User: The target is an RNase H type-1 domain-containing protein from Bacillus.

Target sequence: MKYKMNWLYKTKHGLQTELITDYMSMEEALQFAVDFEKTGRVKELVFYDEMGAEWTLKEMKKLSKQVEEDPQEIRIYFDGGYDIETKEAGLGICVYYKKGKKVYRVRRNAYIEGIYDNNEAEYAALLYGMDVVEELGIKYESVTLYGDSQVVLQQLAGQWPCYDEHLNHYLDQIEQKAKQMKLKLVCEPVTRKQNKEAHQLATQALEGTPIDSHKEVTE

Starting nanobody, numbered sequentially rather than by an antibody scheme: DVQLVESGGGLVQPGGSLRLSCAASGFTLSEYSMGWFRQAPGKEREFIGTIEAYTGTKWYAVSEKGRFTISRDNSKNTLYLQMNSLRPEDTAVYYCARLITYLGESSADYWGQGTLVTVSS

Computed backbone of the complex, before any changes:
């Protein structure tokens, strides 16, 4: 979306005229607005978008702040820890995102019972991470998925077929959720060492230790 | 009309047990994922567990591991929450919900009115 400005210019002696800019980016328009205000010659400054909508400087600053604060660089680390004897799994997820210059981390765990195998646990953990992304209100973004399950990542990327109807259920749900939120999913395999935090969260879930935190972190 | 009506709440002593019911009408319960949630005074609503549509696969919050059990009776179109080893911190209004997806409050399209559970000596 581009904007133009209508500057009601005032001379030192009270003469007034309108100056109209070209269309430009929101960032450029705000930079010019700062320069215009420094002249002391601004009687009125009005912004128009390409659809003809009228905006005040205050409204433009608020809108710019909201756009700058949209979550970006979304990363999901996920792990499912399956216990074959109990047929339970611990689910661990870490979601990282940026808002402006600040980095945030969500850590959560859950458990699931009556499941089929370790691949189901990994899919369930990923679906849980997608729920967190949805809860954060994230839309129209790329989301990088970090996991140590070759099967899950390759099947999700469309490189390997999935013939198991049980696992296809999870795969379909993840794809539907991504489509609904207009997300681009990027699969990145990692080693178990690189996925240690998600693994610990999954283990803690099986041990009965709940984790649910959301805080600013240092990269 | 879709309706969810919780019942079975009340006063119970610490260490006691209680079974909550959620009677569903206007839809076939087994065709939807269903969830239990609770809200303690002054706190945000929190997830307890989910039973998945058709398969009956169960997802639980870790904090309730081993104490709470979700079940359903499709012939009665009713969802249950069996709560054992109750503690004063389990005092809350308990809600059942019909879910669009598997987890999280944001996935619920219908909520019951809630039933109060008080755990006190």
């Amino acid at each position: 979306m581009k904007y133009k400005m209508n500057w009601l210019y005032k001379t030192k002696h009270g003469l007034q005229t309108e100056l109209i800019t070209d269309y430009m980016s929101m960032e450029e328009a705000l930079q010019f607005a700062v320069d215009f205000e420094k002249t002391g010659r601004v009687k009125e400054l009005v912004f128009y978008d390409e659809m003809g909508a009228e905006w005040t400087l205050k409204e433009m600053k608020k809108l710019s702040k909201q756009v700058e604060e949209d979550p970006q660089e979304i990363r999901i680390y996920f792990d499912g820890g399956y216990d074959i004897e109990t047929k339970e799994a611990g689910l661990g997820i870490c979601v990282y995102y940026k808002k402006g210059k600040k980095v945030y981390r969500v850590r959560r765990n859950a458990y699931i019972e009556g499941i089929y195998d370790n691949n189901e646990a990994e899919y369930a953990a990923l679906l849980y991470g997608m729920d967190v992304v949805e809860e954060l209100g994230i839309k129209y973004e790329s989301v990088t998925l970090y996991g140590d399950s070759q099967v899950v990542l390759q099947q999700l990327a469309g490189q390997w077929p999935c013939y198991d109807e049980h696992l296809n259920h999870y795969l379909d749900q993840i794809e539907q959720k991504a489509k609904q939120m207009k997300l681009k999913l990027v699969c990145e395999p990692v080693t178990r060492k690189q996925n240690k935090e998600a693994h610990q969260l999954a283990t803690q879930a099986l041990e009965g230790t709940p984790i649910d935190s959301h805080k600013e972190v240092t990269e | 009309d879709v309706q969810l009506v919780e019942s079975g709440g009340g006063l119970v002593q610490p260490g006691g047990s209680l079974r909550l019911s959620c009677a569903a009408s206007g839809f076939t319960l087994s065709e939807y994922s269903m969830g239990w949630f609770r809200q303690a005074p002054g706190k945000e609503r929190e997830f307890i567990g989910t039973i998945e549509a058709y398969t009956g696969t169960k997802w639980y919050a870790v904090s309730e591991k081993g104490r709470f059990t979700i079940s359903r009776d499709n012939s009665k179109n009713t969802l249950y929450l069996q709560m054992n080893s109750l503690r004063p911190e389990d005092t809350a209004v308990y809600y059942c919900a019909r879910l669009i997806t598997y987890l999280g409050e944001s996935s619920a399209d219908y909520w019951g009115q809630g039933t109060l559970v008080t755990v006190s000596s």

Model: All structures and outcomes here are computed predictions, with nothing measured in a lab.

User: What does K58→L do in the binder's CDR2?

Model: K58 rests against the target's E113, and their backbones share a hydrogen bond. Leucine is expected to leave affinity about the same, so the starting design stays. The packing goes but the backbone bond remains, which suggests that the packing adds little.

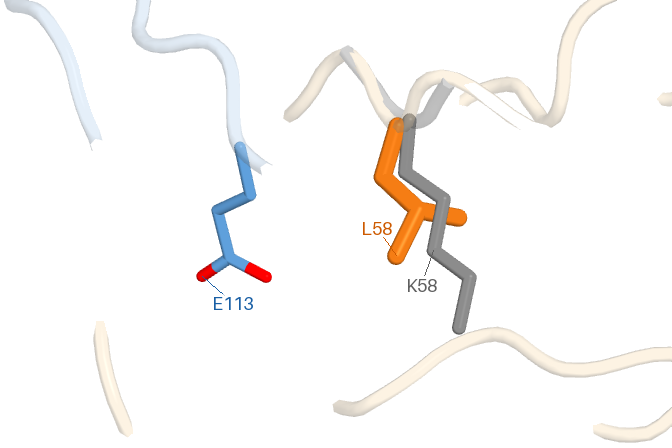
K58→L beside target E113, with the old side chain in gray, the new one in orange and target residues in blue. In every panel, a dashed line is a polar contact in that particular model; the description keeps to bonds found in a majority of the models.

User: And K58→E, at that same contact with E113?

Model: This mutation is expected to reduce affinity sharply, and it is dropped. No reliable binding arrangement emerges, but a plausible cause is repulsion between the new carboxylate and the target's E113.

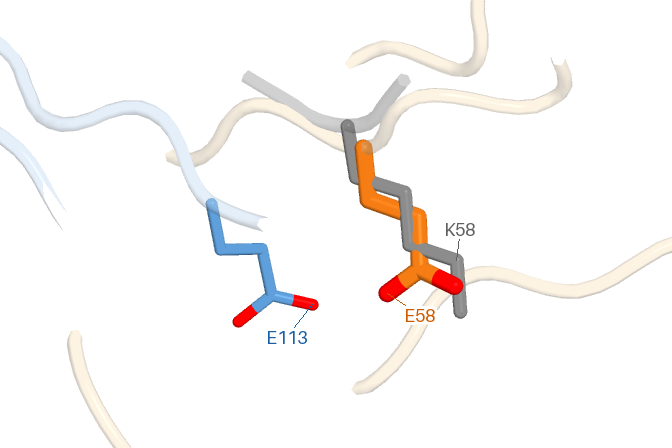
K58→E laid onto the earlier design's pose, next to target E113.

User: What if the lysine facing E113 becomes arginine, K58→R?

Model: Predicted affinity hardly moves, so lysine stays. Arginine keeps the backbone bond and the packing, and adds a salt bridge to the target's E113. Such bridges often gain little, because both charges give up favorable contact with water.

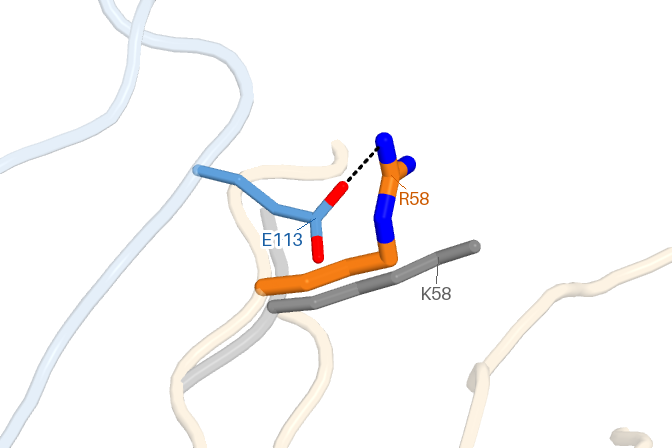
K58→R with target E113.

User: How about T57→N together with L103→I?

Model: T57 in CDR2 touches the target's I112, and L103 in CDR3 lies against its Y128. The pair is expected to enhance affinity, making this the best design so far. N57 still meets I112 and adds a hydrogen bond to target E120, while I103 contacts both Y128 and D131. The binder's K58 stops packing against E113. The new hydrogen bond or the altered fit at Y128 could explain the gain, but neither mutation can be credited alone.

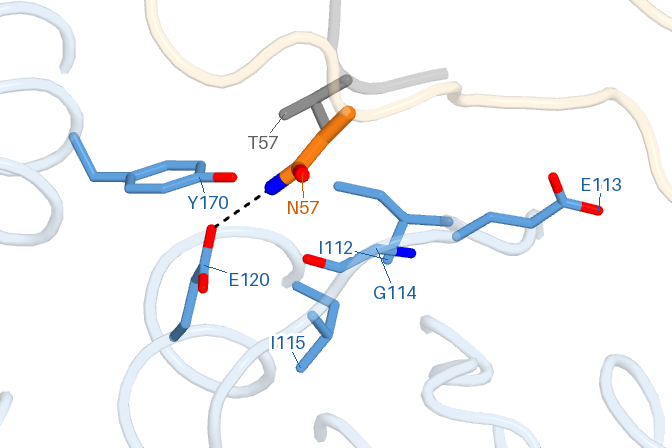
T57→N among target residues including I112, E120 and Y170.

User: Building on that, what do N57→G and S106→Y do?

Model: N57 holds those contacts with target I112 and E120, while S106 in CDR3 only grazes the target's D131, E134 and E135. A large drop in affinity is expected, and the variant is set aside. It has no dependable modelled pose. Glycine removes the hydrogen-bonding amide and may loosen the loop, though crowding by the tyrosine could also be responsible.

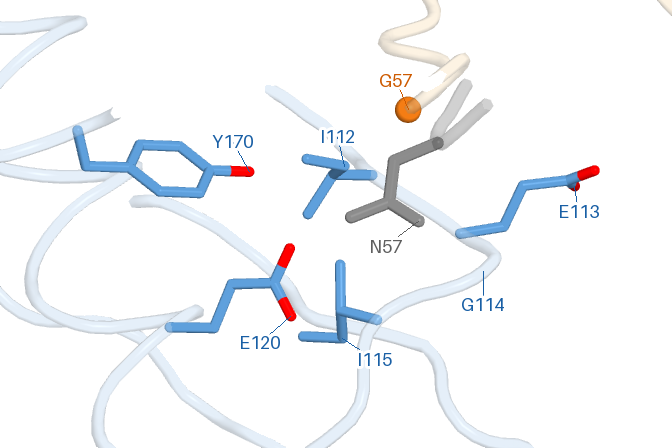
N57→G near target I112, I115, E120 and Y170.

User: What about G104→R in CDR3?

Model: G104 has no lasting contact with the target. Affinity is predicted to stay level with the best design so far, so glycine remains. Arginine reaches target E134 and E135 and forms a salt bridge with E134, while the binder's T55 loses touch with target H166. The positive charge suits this acidic patch, but the cost of fixing a long, flexible side chain may cancel the benefit.

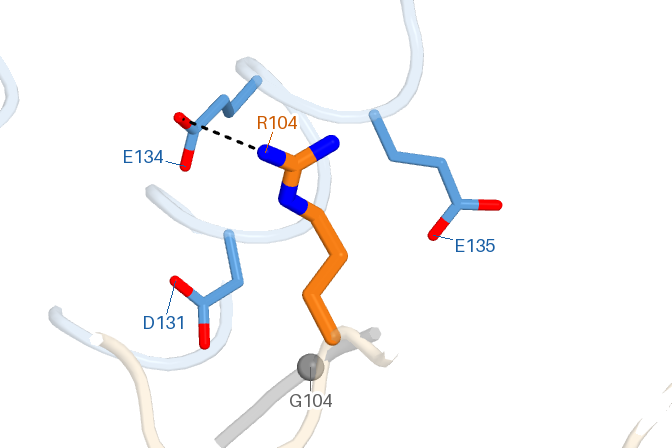
G104→R with target D131, E134 and E135.

User: What happens with E31→D in CDR1?

Model: E31 makes no steady contact with the target. The expected affinity is essentially unchanged, and the mutation is not kept. Aspartate carries the same charge and doesn't engage the target either, which probably explains the result.

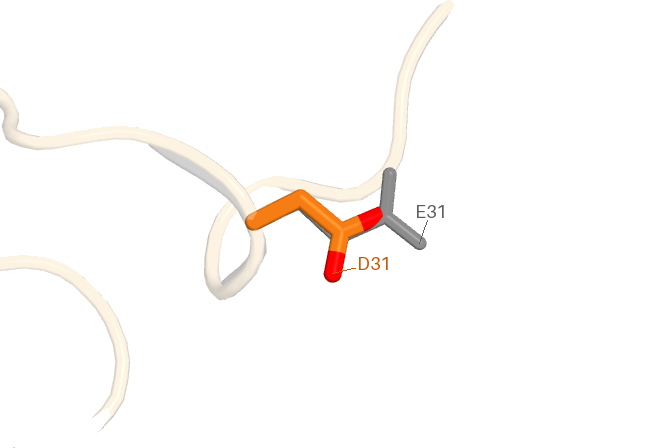
E31→D, with no target residue close enough to draw.

User: And N57→F combined with T101→G?

Model: N57 sits against target I112 and bonds to E120, and T101 in CDR3 touches target K177. Together the mutations are expected to reduce affinity greatly, so neither is carried forward. Phenylalanine contacts the target's I112, G114, I115 and E120 but cannot make the hydrogen bond. G101 merely brushes target Q173, and the binder's T55 loses H166. A nonpolar ring against E120's charge may be costly, as may a more flexible CDR3, and this variant cannot separate the two.

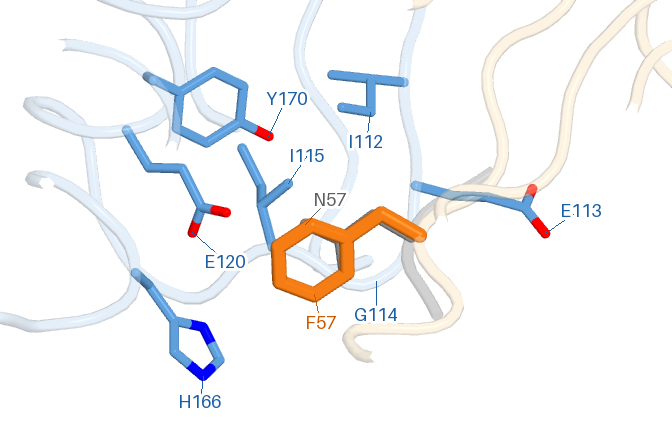
N57→F among target residues including I112, G114, I115 and E120.

User: What does K58→W do?

Model: In the best design so far, K58 meets target E113 only through the backbone hydrogen bond. Tryptophan is expected to reduce affinity severely, so lysine stays. No convincing complex is predicted. Since leucine and arginine are tolerated in the starting design, the bulky, rigid ring may be keeping the two backbones from pairing.

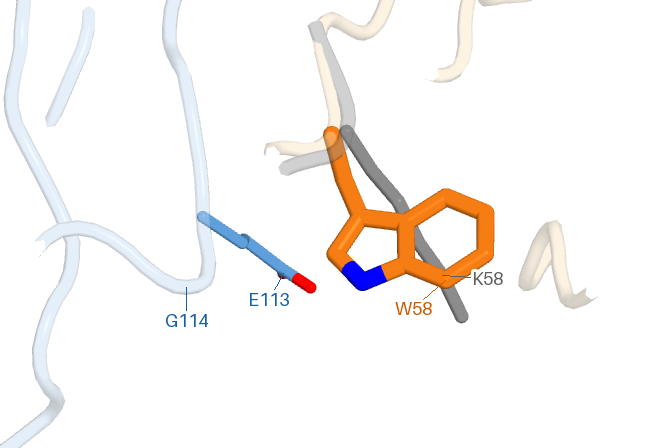
K58→W beside target E113 and G114.

User: How does I103→E fare?

Model: I103 lies against Y128 and D131 on a target helix. Predicted affinity falls steeply, and isoleucine is retained. The variant cannot be placed on the target with confidence. Glutamate probably makes a poor partner for the aromatic ring of Y128 and is repelled by D131.

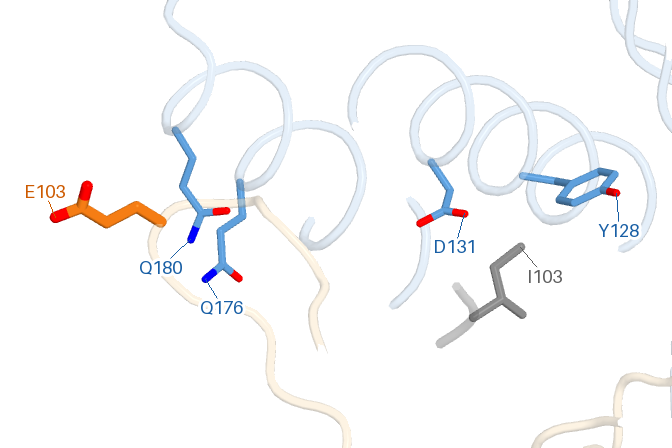
I103→E laid onto the earlier design's pose, with target Y128, D131, Q176 and Q180.

User: What about its neighbor, Y102→R?

Model: Y102 nestles against the target's L127, Y170 and Q173. Little change in affinity is expected, so tyrosine stays. Arginine keeps L127, forms a salt bridge with target D131 and hydrogen-bonds to Q173, but it leaves Y170 and comes near the like charge of target K177. On the binder, T55 also shifts from target H166 to H169, and T101 loses K177. The gains and losses seem to balance.

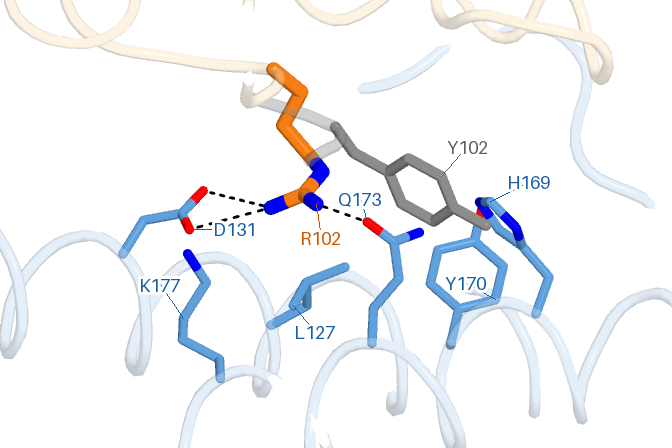
Y102→R with target residues including L127, D131, Y170, Q173 and K177.

User: And S106→M?

Model: S106 just skims the target's D131, E134 and E135. Methionine is predicted to bind about equally well and is not adopted. It makes no consistent target contact, and the binder's T55 again loses H166. Serine's faint contacts apparently count for little.

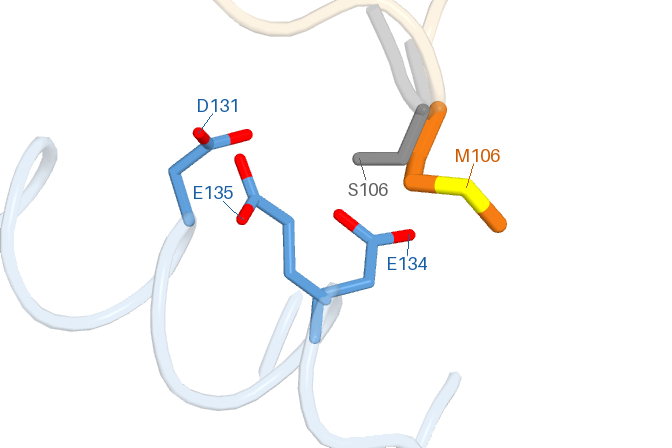
S106→M near target D131, E134 and E135.

User: What does N57→M do by itself?

Model: It replaces the asparagine that touches target I112 and hydrogen-bonds to E120. The mutation is expected to reduce affinity, so N57 remains. Methionine packs against target I112 and I115 but loses the bond to E120. Other binder contacts shift too: T55 gains target Y170, K58 regains its packing with E113, W59 trades A124 for A110, S63 loses P210 and T101 loses K177. The likeliest reading is that this site favors a compact hydrogen-bond donor over extra nonpolar surface.

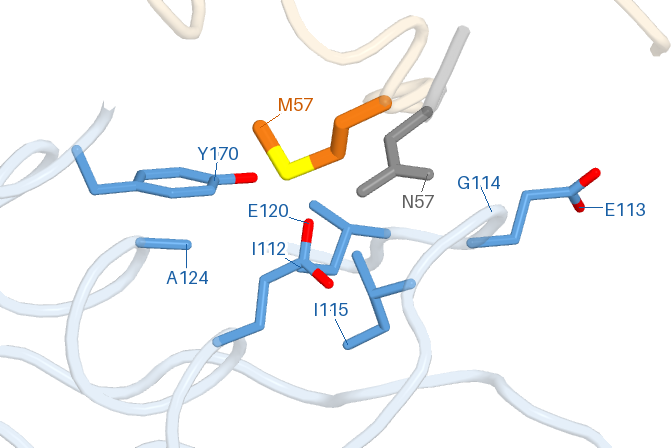
N57→M among target residues including I112, I115 and E120.

User: How about L99→M in CDR3?

Model: L99 has no stable contact with the target. Methionine is expected to enhance affinity, and this variant becomes the best design so far. M99 doesn't engage the target either, so the contacts don't explain the gain. It may help support the shape of CDR3.

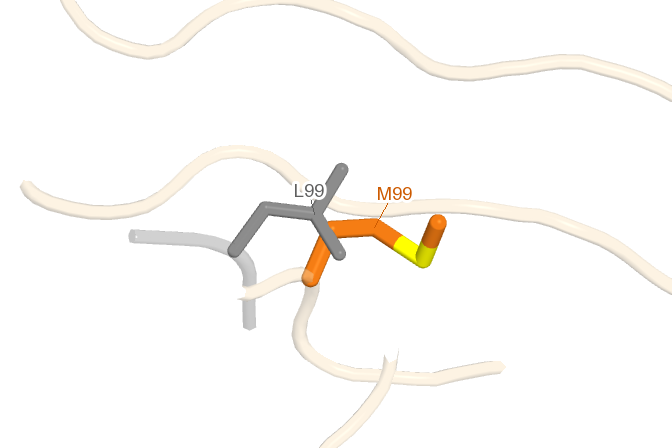
L99→M, with no target residue near enough to show.

User: From there, what happens with T55→V plus W59→R?

Model: Both are in CDR2. In this design T55 has no steady target contact, while W59 packs against the target's L91, I112, A124 and Y170. The pair is expected to reduce affinity by a wide margin and is discarded. No trustworthy pose results. Putting a charge in place of a large ring on that mostly hydrophobic patch is the likely cause, although a contribution from V55 can't be excluded.

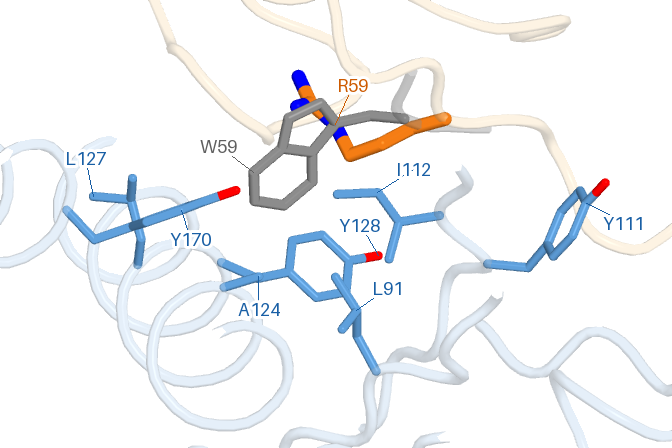
W59→R with target residues including L91, I112, A124 and Y170.

User: What does E31→D do now that M99 is present?

Model: E31 still has no regular partner on the target. Once again no real change in affinity is predicted, so glutamate stays. Aspartate forms no steady contact either, consistent with a conservative swap outside the interface.

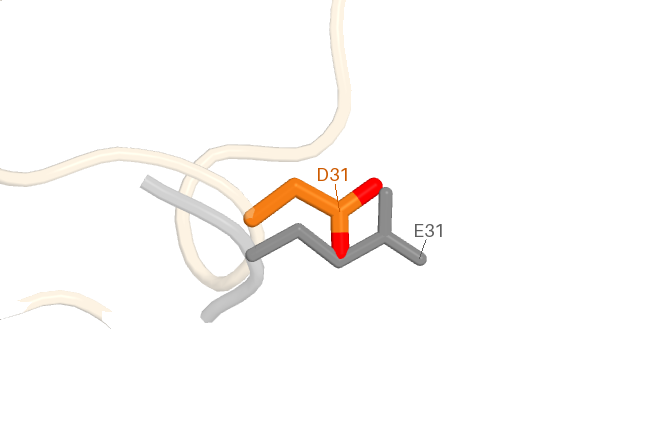
E31→D, shown without target residues because none is close enough.

User: And L29→F in CDR1?

Model: L29 makes no persistent contact with the target. Phenylalanine is expected to enhance affinity greatly, and it is kept. F29 has no steady target contact of its own, but the binder's E52 now packs against target Y170 and recovers a hydrogen bond to H169 that is also seen in the starting design. The larger ring may fill space within the nanobody and help position CDR2, so the effect is probably indirect.

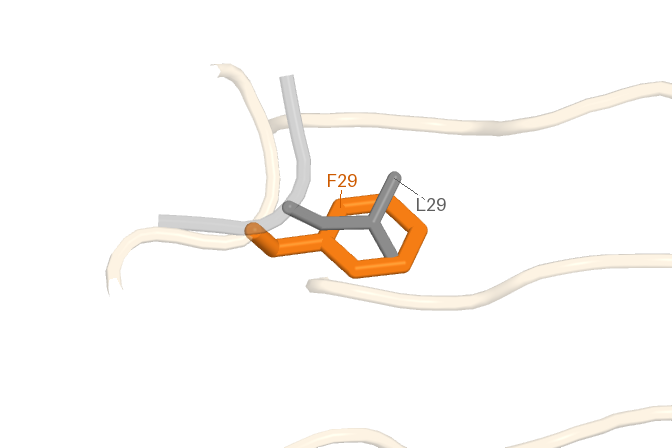
L29→F, with no target residue within drawing range.

User: Which design is best overall?

Model: It is the variant carrying L29→F, T57→N, L99→M and L103→I. Its interface is predicted with confidence, and its expected affinity is far above that of the starting design.

Its sequence is: DVQLVESGGGLVQPGGSLRLSCAASGFTFSEYSMGWFRQAPGKEREFIGTIEAYTGNKWYAVSEKGRFTISRDNSKNTLYLQMNSLRPEDTAVYYCARMITYIGESSADYWGQGTLVTVSS

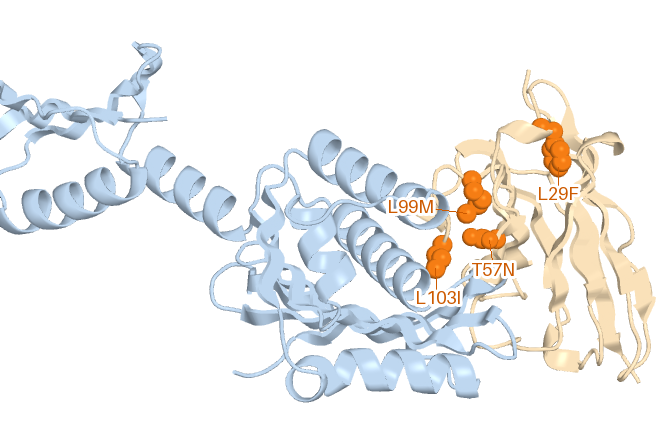
The whole final complex, with the target in pale blue, the binder in pale orange and the side chains that differ from the start as orange spheres.

User: What does this target want from a binder?

Model: The predictions favor backbone pairing with a target strand, where the binder's K58 and Y60 bond to E113 and Y111. Beside that pairing, the large aromatic W59 covers target L91, I112, A124 and Y170. Polar CDR2 side chains complete the site: in the final design N57 hydrogen-bonds to target E120 and Y170, and E52 to H169 and Y170. In the framework, V62 lies against a patch that includes target A110, A205 and P210, and K65 forms a salt bridge with E88, though no variant probes either.

In CDR3, the predictions favor a hydrophobic residue at 103 against target Y128, and accept tyrosine or arginine at 102 against L127 and Q173. Away from the interface, they prefer phenylalanine at 29 and methionine at 99, possibly as loop supports.

They argue against glutamate at binder positions 58 and 103, both next to acidic target residues, and against tryptophan at 58 or methionine at 57. Glycine or phenylalanine at 57 and arginine at 59 also look risky, though that evidence comes from paired mutations. Extra salt bridges from arginine at 58, 102 or 104 bring no clear gain in predicted affinity, so the priority is to preserve the backbone pairing, the hydrophobic contacts and the hydrogen bonds around them.